The target is a CAP domain-containing protein from Streptomyces, or possibly one domain of it. The site takes in a loop, the helix that follows it and the edge of a neighbouring strand, and the binder is a nanobody.

Target sequence: MTPGAGAAGRSTADEYARRVVSLVNDHRRQAGCEPLRVDDRLTAAARAHAGDMASRGYYEHRSPEGRDGGDRITAAGYRWSRWAENIHKGPQGPQDAVTGWLGSATHEQIVTDCALTDTGVGVSLEPGGPWWVQDFAAGG

Starting nanobody: QLQLVESGGGLVQAGGSLRLSCTASGSTYYMGWFRQGPGKEREFVAYINVVNGNTYYADSVKGRFTISRDNAKNTLYLQMNSLKSEDTAVYYCAASPGAWSGSYVWGKGTRVTVSS

Computed backbone of the complex, before any changes:
Amino acid sequence: MTPGAGAAGRSTADEYARRVVSLVNDHRRQAGCEPLRVDDRLTAAARAHAGDMASRGYYEHRSPEGRDGGDRITAAGYRWSRWAENIHKGPQGPQDAVTGWLGSATHEQIVTDCALTDTGVGVSLEPGGPWWVQDFAAGG
Amino acid sequence: QLQLVESGGGLVQAGGSLRLSCTASGSTYYMGWFRQGPGKEREFVAYINVVNGNTYYADSVKGRFTISRDNAKNTLYLQMNSLKSEDTAVYYCAASPGAWSGSYVWGKGTRVTVSS
Repeated sequence: MTPGAGAAGRSTADEYARRVVSLVNDHRRQAGCEPLRVDDRLTAAARAHAGDMASRGYYEHRSPEGRDGGDRITAAGYRWSRWAENIHKGPQGPQDAVTGWLGSATHEQIVTDCALTDTGVGVSLEPGGPWWVQDFAAGG
Repeated sequence: QLQLVESGGGLVQAGGSLRLSCTASGSTYYMGWFRQGPGKEREFVAYINVVNGNTYYADSVKGRFTISRDNAKNTLYLQMNSLKSEDTAVYYCAASPGAWSGSYVWGKGTRVTVSS
């Protein structure tokens, strides 16, 4: 039996998002960076993008309207001076999603950018995915 | 590399208007205005995505300030109307070239003083 309405952190997607942050912070520690802090605004932006990619069937940083991560983070109220976004479609769990990013030089460079201080992760588990979005920022 | 040069700052009476300009030396994707008042932290004023035209404003300036861009001149503007003494600050232009990652490059700033 599924529990009734509970805290947002009890869904599978929310659990996966927390695991992504933990895995990314483990790698950052090994690289000599401070851990990222979870930020509700970045989380809202990341969730929205993951959900939009799933519901409208695209896989890109830019939505069909041309809205991108900088726009989403700004619209969510985060006043970034530095930002980045990693997206991934397909990995069935958080370890696979993060391993995929760490195996790519450009994505791994974002993960280990020590000047980033805050993060938020959104995961959509709809058919055709999963879709994973991690937003990173500093300055908020 | 990308360089930003602000101009248009000055002394203006409360209730007046002023237009700031910022010319960029290279490609930009996001641009914005920030300001730093005496003894305060730098704060967000306005933002534009120069590719899609989306804009966002700090609550304190909504309805009074307008951000815009002339793509042909690679120049960002901030039209400031109904100025208040609390708008007194050094205004900084910021710009970033990246579409899925970026770090703002900052101008040197232009001083705006609003007298009562």

Numbering runs sequentially along each chain and follows no antibody scheme. Every structure and every effect on binding here is computed, not measured.

At the start, binder Y29 and Y30 hydrogen-bond to target D68, while binder Y47, N49, N52 and N54 do the same with D71 on the target helix. Binder Y56 rests on that helix at T74 and A75. The nanobody's CDR3 loop runs along the strand, with W100, G102 and Y104 pairing backbone to backbone with target E85, W83 and S81. Each variant is built on and compared with the best design so far, which we call the reference.

The variant with Y29→N and Y30→R has higher predicted affinity than the starting design. Binder Y30 hydrogen-bonded to target D68 and the G70 backbone and lay against W80 and W83. The arginine stays against G70 and W80 and forms salt bridges with D68 and D71. Binder N29 keeps the bond to target R62 but lets go of D68. A positive charge meeting paired aspartates is the likely gain, though the swaps are not tested separately. Both go into the reference.

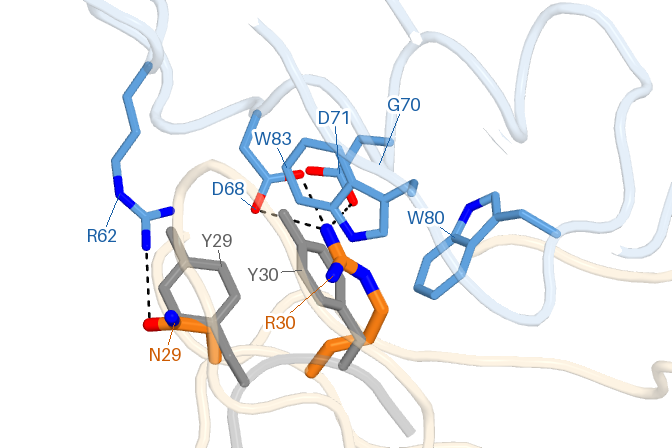
Y30→R and Y29→N near target R62, D68, D71 and W80, with old side chains in gray, new ones in orange and target residues in blue. These views use one predicted model apiece and draw its polar contacts as dashes; the discussion ignores those that don't recur across predictions.

With V51→Y and W100→Y, the modelled complex is probably tighter than the reference. Binder Y51 keeps the valine's contact with target R62 and extends to G66. Binder Y100 holds the backbone pairing with target E85 and the contact with H61, and also meets T106 and I110. Each tyrosine reaches more of the site, so either could be responsible, and both are kept.

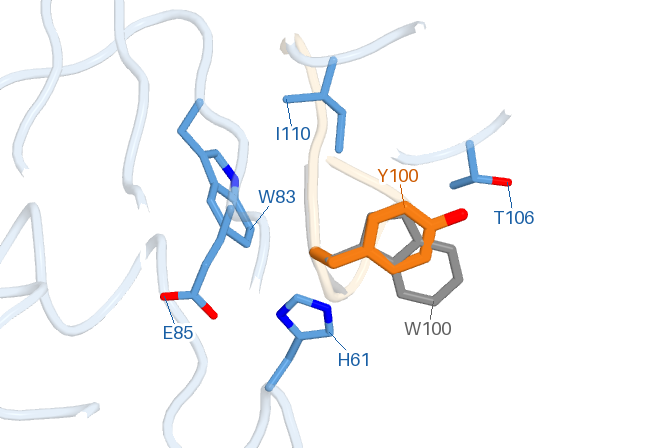
W100→Y among target H61, E85, T106 and I110.

What Y47→H, G98→K and S101→R do to predicted binding is weaken it. Binder Y47 hydrogen-bonded to target G70, D71 and T74, whereas the shorter histidine only leans on W80. Binder K98 finds no lasting partner, and R101 gains a salt bridge to target D113 while approaching the positive R82. Losing the tyrosine's hold on the helix is a plausible cause, but the lysine or arginine could contribute. The reference stands.

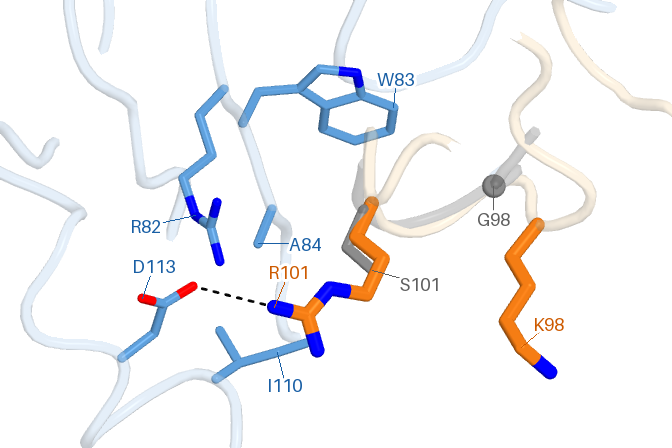
S101→R and G98→K with target R82, W83, A84 and D113.

In the computed complex, the variant with Y47→N, Y51→D and G102→Q binds far less favorably than the reference. It has no reliable placement on the target, so there are no new contacts to read. The old residues held the target helix, the loop at R62 and G66, and the strand at W83, respectively. All these regions are disturbed at once, so we cannot apportion the loss, and none of the swaps is kept.

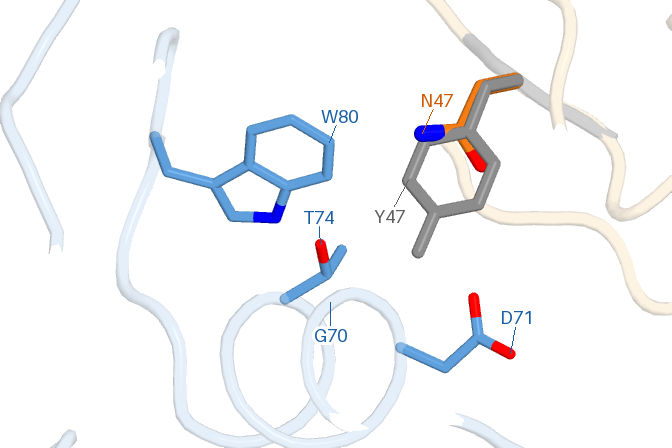
Y47→N, laid onto the earlier design's pose, beside target G70, D71, T74 and W80.

After Y104→W, the interface is predicted to be far more stable. Like the tyrosine, the tryptophan lies against target W80 and S81, but it adds a hydrogen bond to the W80 backbone. An indole offers a broader face and a differently placed donor, which probably suits this end of the strand. The gain comes even though binder N29 and S103 lose their bonds to target R62 and R82. This swap stands alone, so it earns the credit and joins the reference.

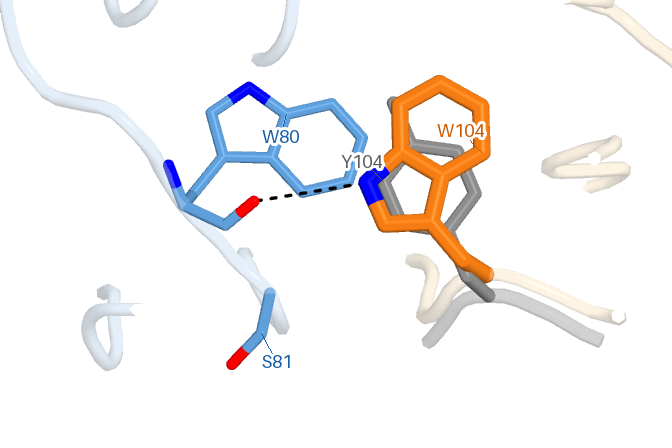
Y104→W against target W80 and S81.

When Y56→P and W104→Q are introduced, the predicted complex is far weaker. No dependable binding geometry emerges. The variant gives up the ring that covered target D71 and T74 along with the indole at W80 and S81, and proline may also distort the binder's own strand. Both swaps are dropped.

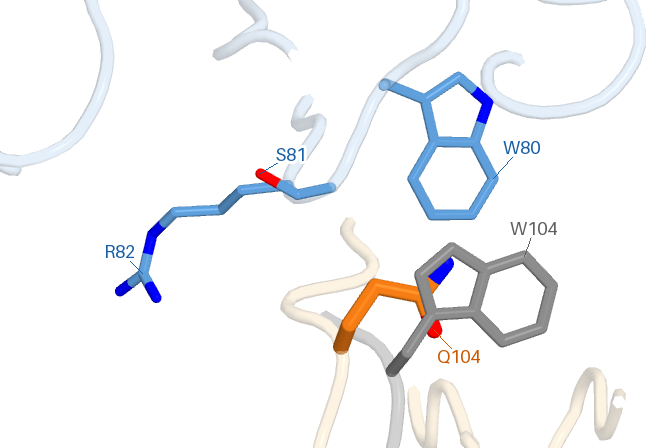
W104→Q with target W80, S81 and R82.

The variant with S96→D and S101→K has a predicted affinity similar to that of the reference. Binder S96 only grazed target W80 and W83, while the aspartate sits against the former and hydrogen-bonds to the latter. Binder K101 touches target A84 as the serine did. The new bond may only repay the cost of taking a carboxylate out of water. The reference is unchanged.

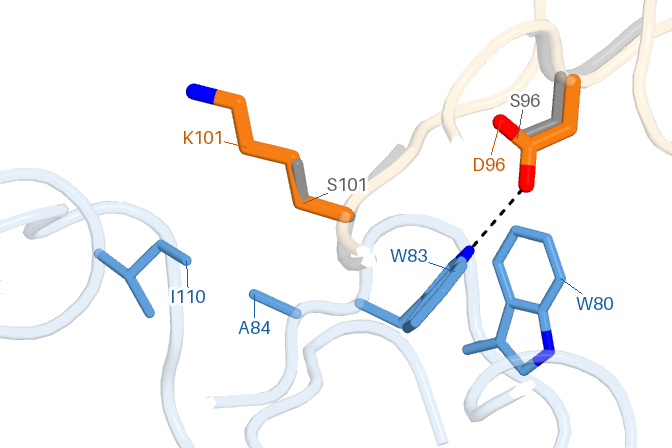
S101→K and S96→D near target W80, W83 and A84.

With Y56→T, the modelled complex is probably far looser than the reference. The tyrosine covered target D71 and T74, but threonine hardly reaches T74, and binder Y47 loses its hydrogen bond to that residue as well. A backbone bond gained between binder W104 and target S81 does not make up for it. The ring seems both to cover the helix and to steady its neighbour, and Y56 stays.

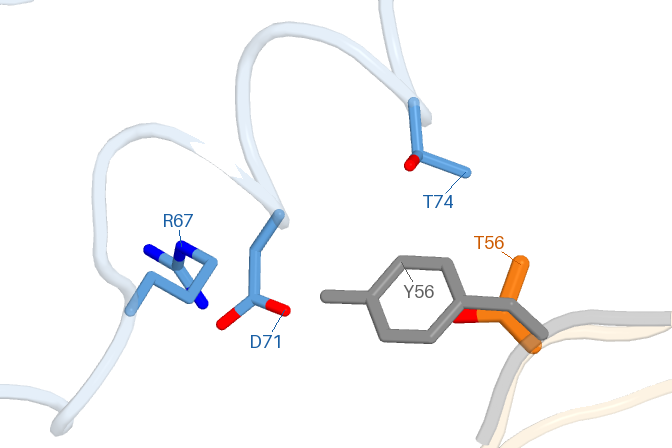
Y56→T beside target R67, D71 and T74.

The expected effect of N52→S, N54→S and W104→Y is to weaken binding. Binder position 52 trades a bond to the target E65 backbone for contact with G66, and S54 hydrogen-bonds to target R67, which the asparagine only brushed. Binder Y104 still touches target W80 but loses the bond to its backbone and the contact with S81. Since this undoes a swap that helped greatly by itself, the tyrosine is the likeliest cause. Nothing is carried forward.

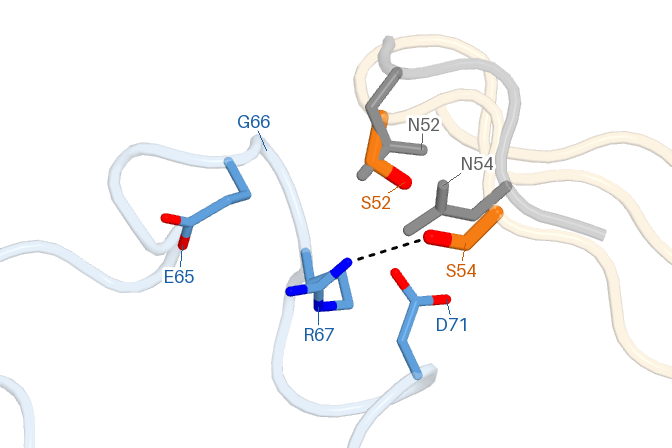
N52→S and N54→S along target E65, G66 and R67.

In the computed complex, the N49→P variant binds far less favorably than the reference. The asparagine tied the target's loop and helix together through hydrogen bonds to the G66 backbone and D71. Proline has no donor and makes only glancing contact with D71. The lost bonds probably matter, perhaps along with strain in the binder's backbone, and N49 is retained.

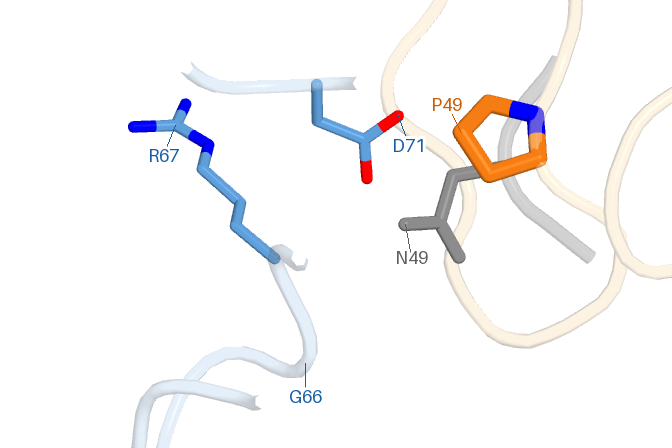
N49→P near target G66, R67 and D71.

After G102→F, the interface is predicted to be far less stable. The backbone pairing with target W83 survives and the ring picks up no partner, so the contacts do not explain the result. Glycine may permit a loop shape or a close approach that a bulky residue hinders. The reference keeps G102.

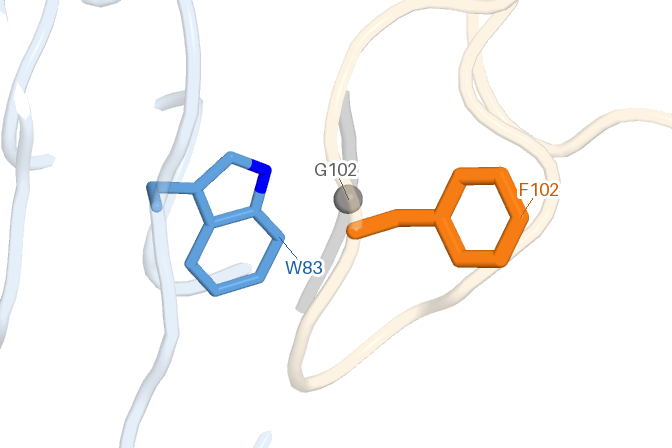
G102→F beside target W83.

When R30→Q, Y51→G and S101→T are introduced, the predicted complex is far weaker. Binder Q30 still hydrogen-bonds to target D68, but a neutral amide cannot reproduce the salt bridges to D68 and D71. Binder G51 gives up target R62 and G66, while T101 adds a contact with target I110. Nearby, binder Y47 and N49 lose their bonds to target T74 and G66. The missing charge and the missing ring are both reasonable suspects, and the variant is set aside.

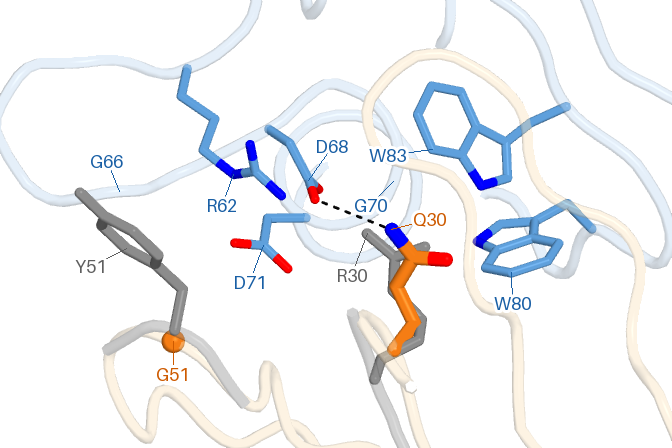
R30→Q and Y51→G with target R62, G66, D68 and D71.

The variant with N49→S, Y51→T and S103→N has lower predicted affinity than the reference. Binder S49 keeps neither of the asparagine's bonds to target G66 and D71, presumably because it is too short. Binder T51 hydrogen-bonds to target R62 in place of the ring's contacts with R62 and G66, and N103 settles against target R82. The result fits a need for asparagine at 49, although Y51 is lost too. The reference stays as it is.

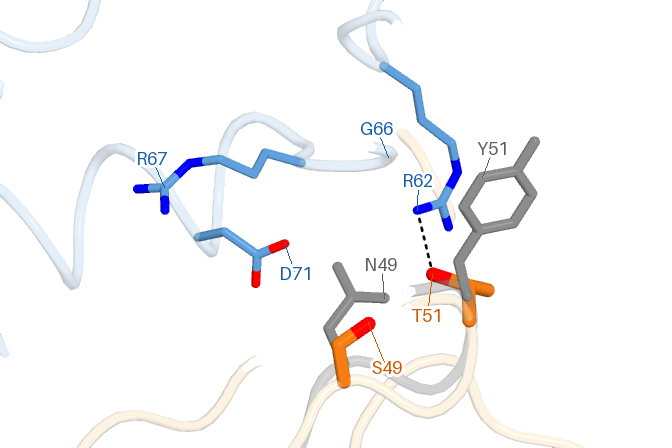
Y51→T and N49→S near target R62, G66 and D71.

With G98→I and S103→T, the modelled complex is probably far looser than the reference. Both positions only skim the target before and after, 98 near W83 and 103 near S81 and R82, so the contacts offer no explanation. Both new side chains are β-branched and might restrict the shape of CDR3, particularly where one replaces glycine. Neither is kept.

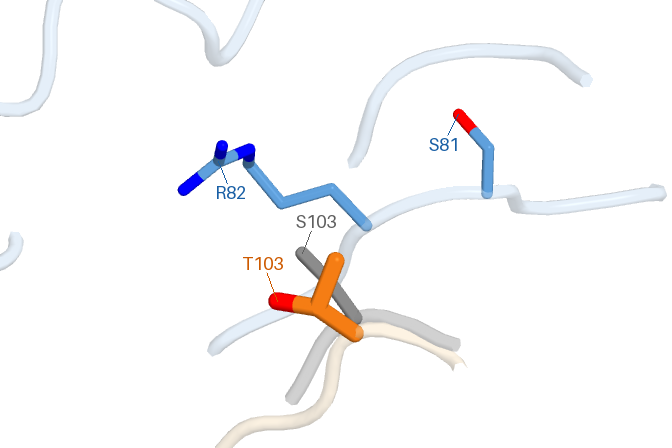
S103→T beside target S81 and R82.

What N52→S, S101→P and W104→Y do to predicted binding is weaken it greatly. Binder S52 again shifts from target E65 to G66, and Y104 again lacks the bond to the target W80 backbone. Binder P101 scarcely meets target A84, where the serine rested, and the adjacent Y100 loses its backbone pairing with target E85. Proline plausibly upsets the strand pairing on top of the cost of removing the tryptophan. The reference holds.

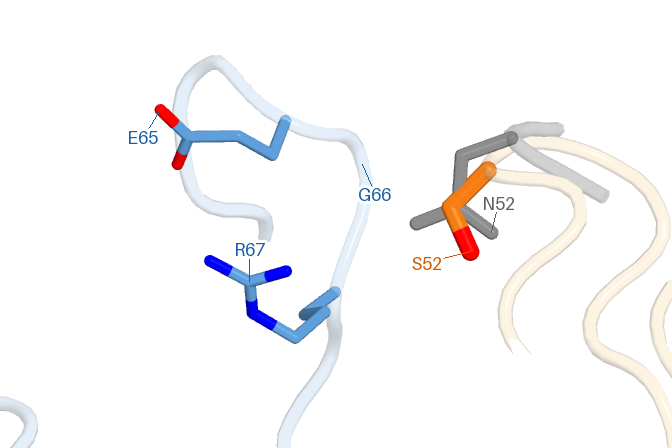
N52→S next to target E65, G66 and R67.

In the computed complex, the Y100→F variant binds about as favorably as the reference. Phenylalanine preserves the contacts with target H61 and I110 and the backbone bond to E85, and it touches T106 as well. The hydroxyl therefore seems dispensable, with the ring and main chain doing the work. Y100 remains in the reference.

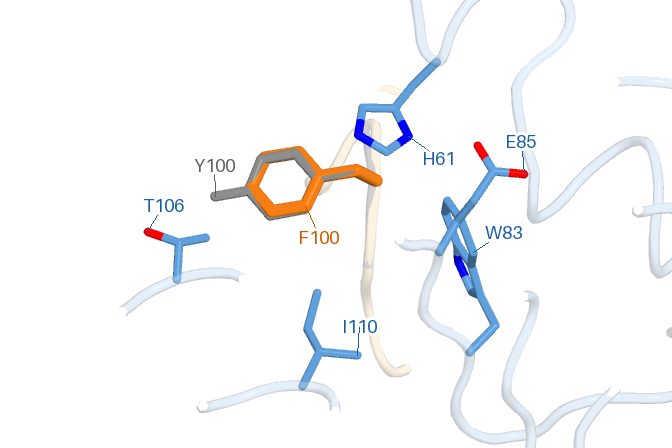
Y100→F among target H61, E85, T106 and I110.

After N52→S, N54→S and S101→R, the interface is predicted to be more stable. Binder S52 exchanges the bond to target E65 for contact with G66, S54 bonds to target R67, and N49 now also rests against target D71. Binder R101 keeps the contact with target A84 and reaches D113 for a salt bridge, despite the nearby R82. The serines and the arginine have each appeared in variants that fared worse, which suggests that their companion swaps did the harm there. Their separate contributions are unresolved, and all three enter the reference.

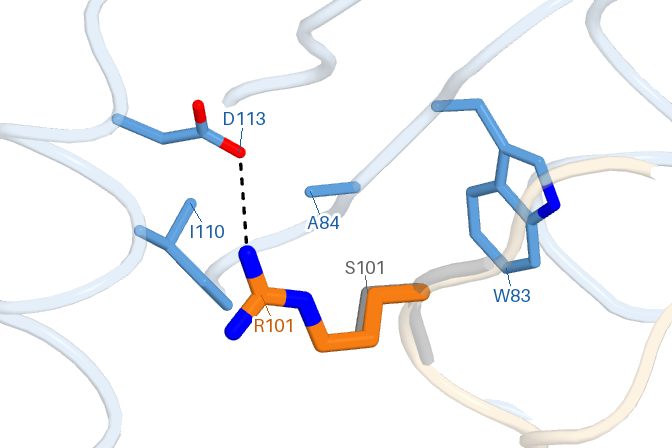
S101→R with target W83, A84, I110 and D113.

When S52→Y and S54→Y are introduced, the predicted complex is weaker. Binder Y52 lies against target E65 instead of G66. Binder Y54 touches target E65 and R67 and bonds to the E65 backbone, but the serine's bond to R67 is gone, and binder N49 sits less snugly against target D71. A pair of large rings may crowd this turn and shift it away from its better fit. The serines stay.

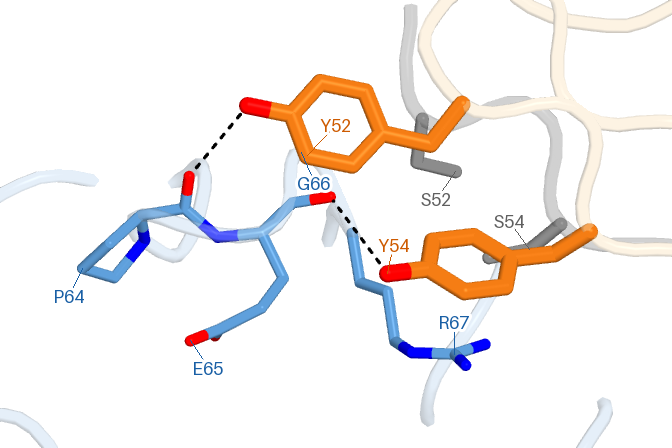
S52→Y and S54→Y along target P64, E65, G66 and R67.

The best design overall carries Y29→N, Y30→R, V51→Y, N52→S, N54→S, W100→Y, S101→R and Y104→W. It is predicted to bind far better than the starting nanobody, and its interface is modelled with confidence.

Final sequence: QLQLVESGGGLVQAGGSLRLSCTASGSTNRMGWFRQGPGKEREFVAYINVYSGSTYYADSVKGRFTISRDNAKNTLYLQMNSLKSEDTAVYYCAASPGAYRGSWVWGKGTRVTVSS

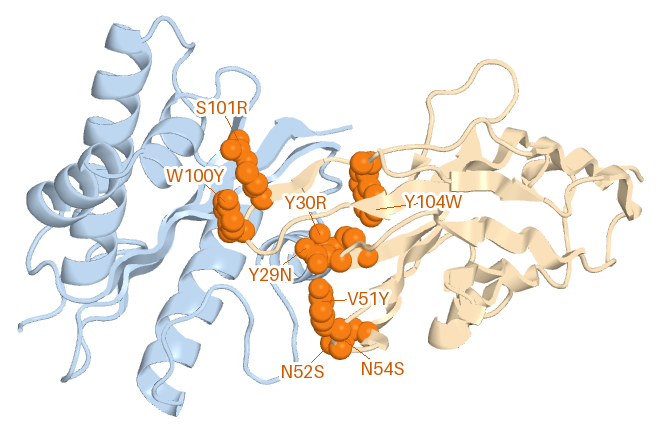
The whole final complex, with the target in pale blue, the binder in pale orange and the side chains that differ from the start as orange spheres.

The predictions favor a binder that holds the target's loop and helix with side chains while pairing with its strand through the backbone. Facing target D68 and D71, they favor positive charge and hydrogen-bond donors, supplied by binder R30, Y47 and N49, with the ring of binder Y56 laid over the helix. Against the target loop, the best combination is a tyrosine at binder 51 and small polar residues at 52 and 54. Of these positions, only 49 and 56 are tested alone, so the other preferences rest on grouped swaps.

Along the strand, the clearest preference is for tryptophan at binder 104, against target W80 and S81. Binder 100 takes tyrosine or phenylalanine about equally well, and arginine at 101 can reach target D113. The predictions argue against proline at binder 49, and probably at 56 and 101, against shrinking Y56 or W104, and against bulk in place of G102 and probably G98, even though those glycines have no side chain to offer the target.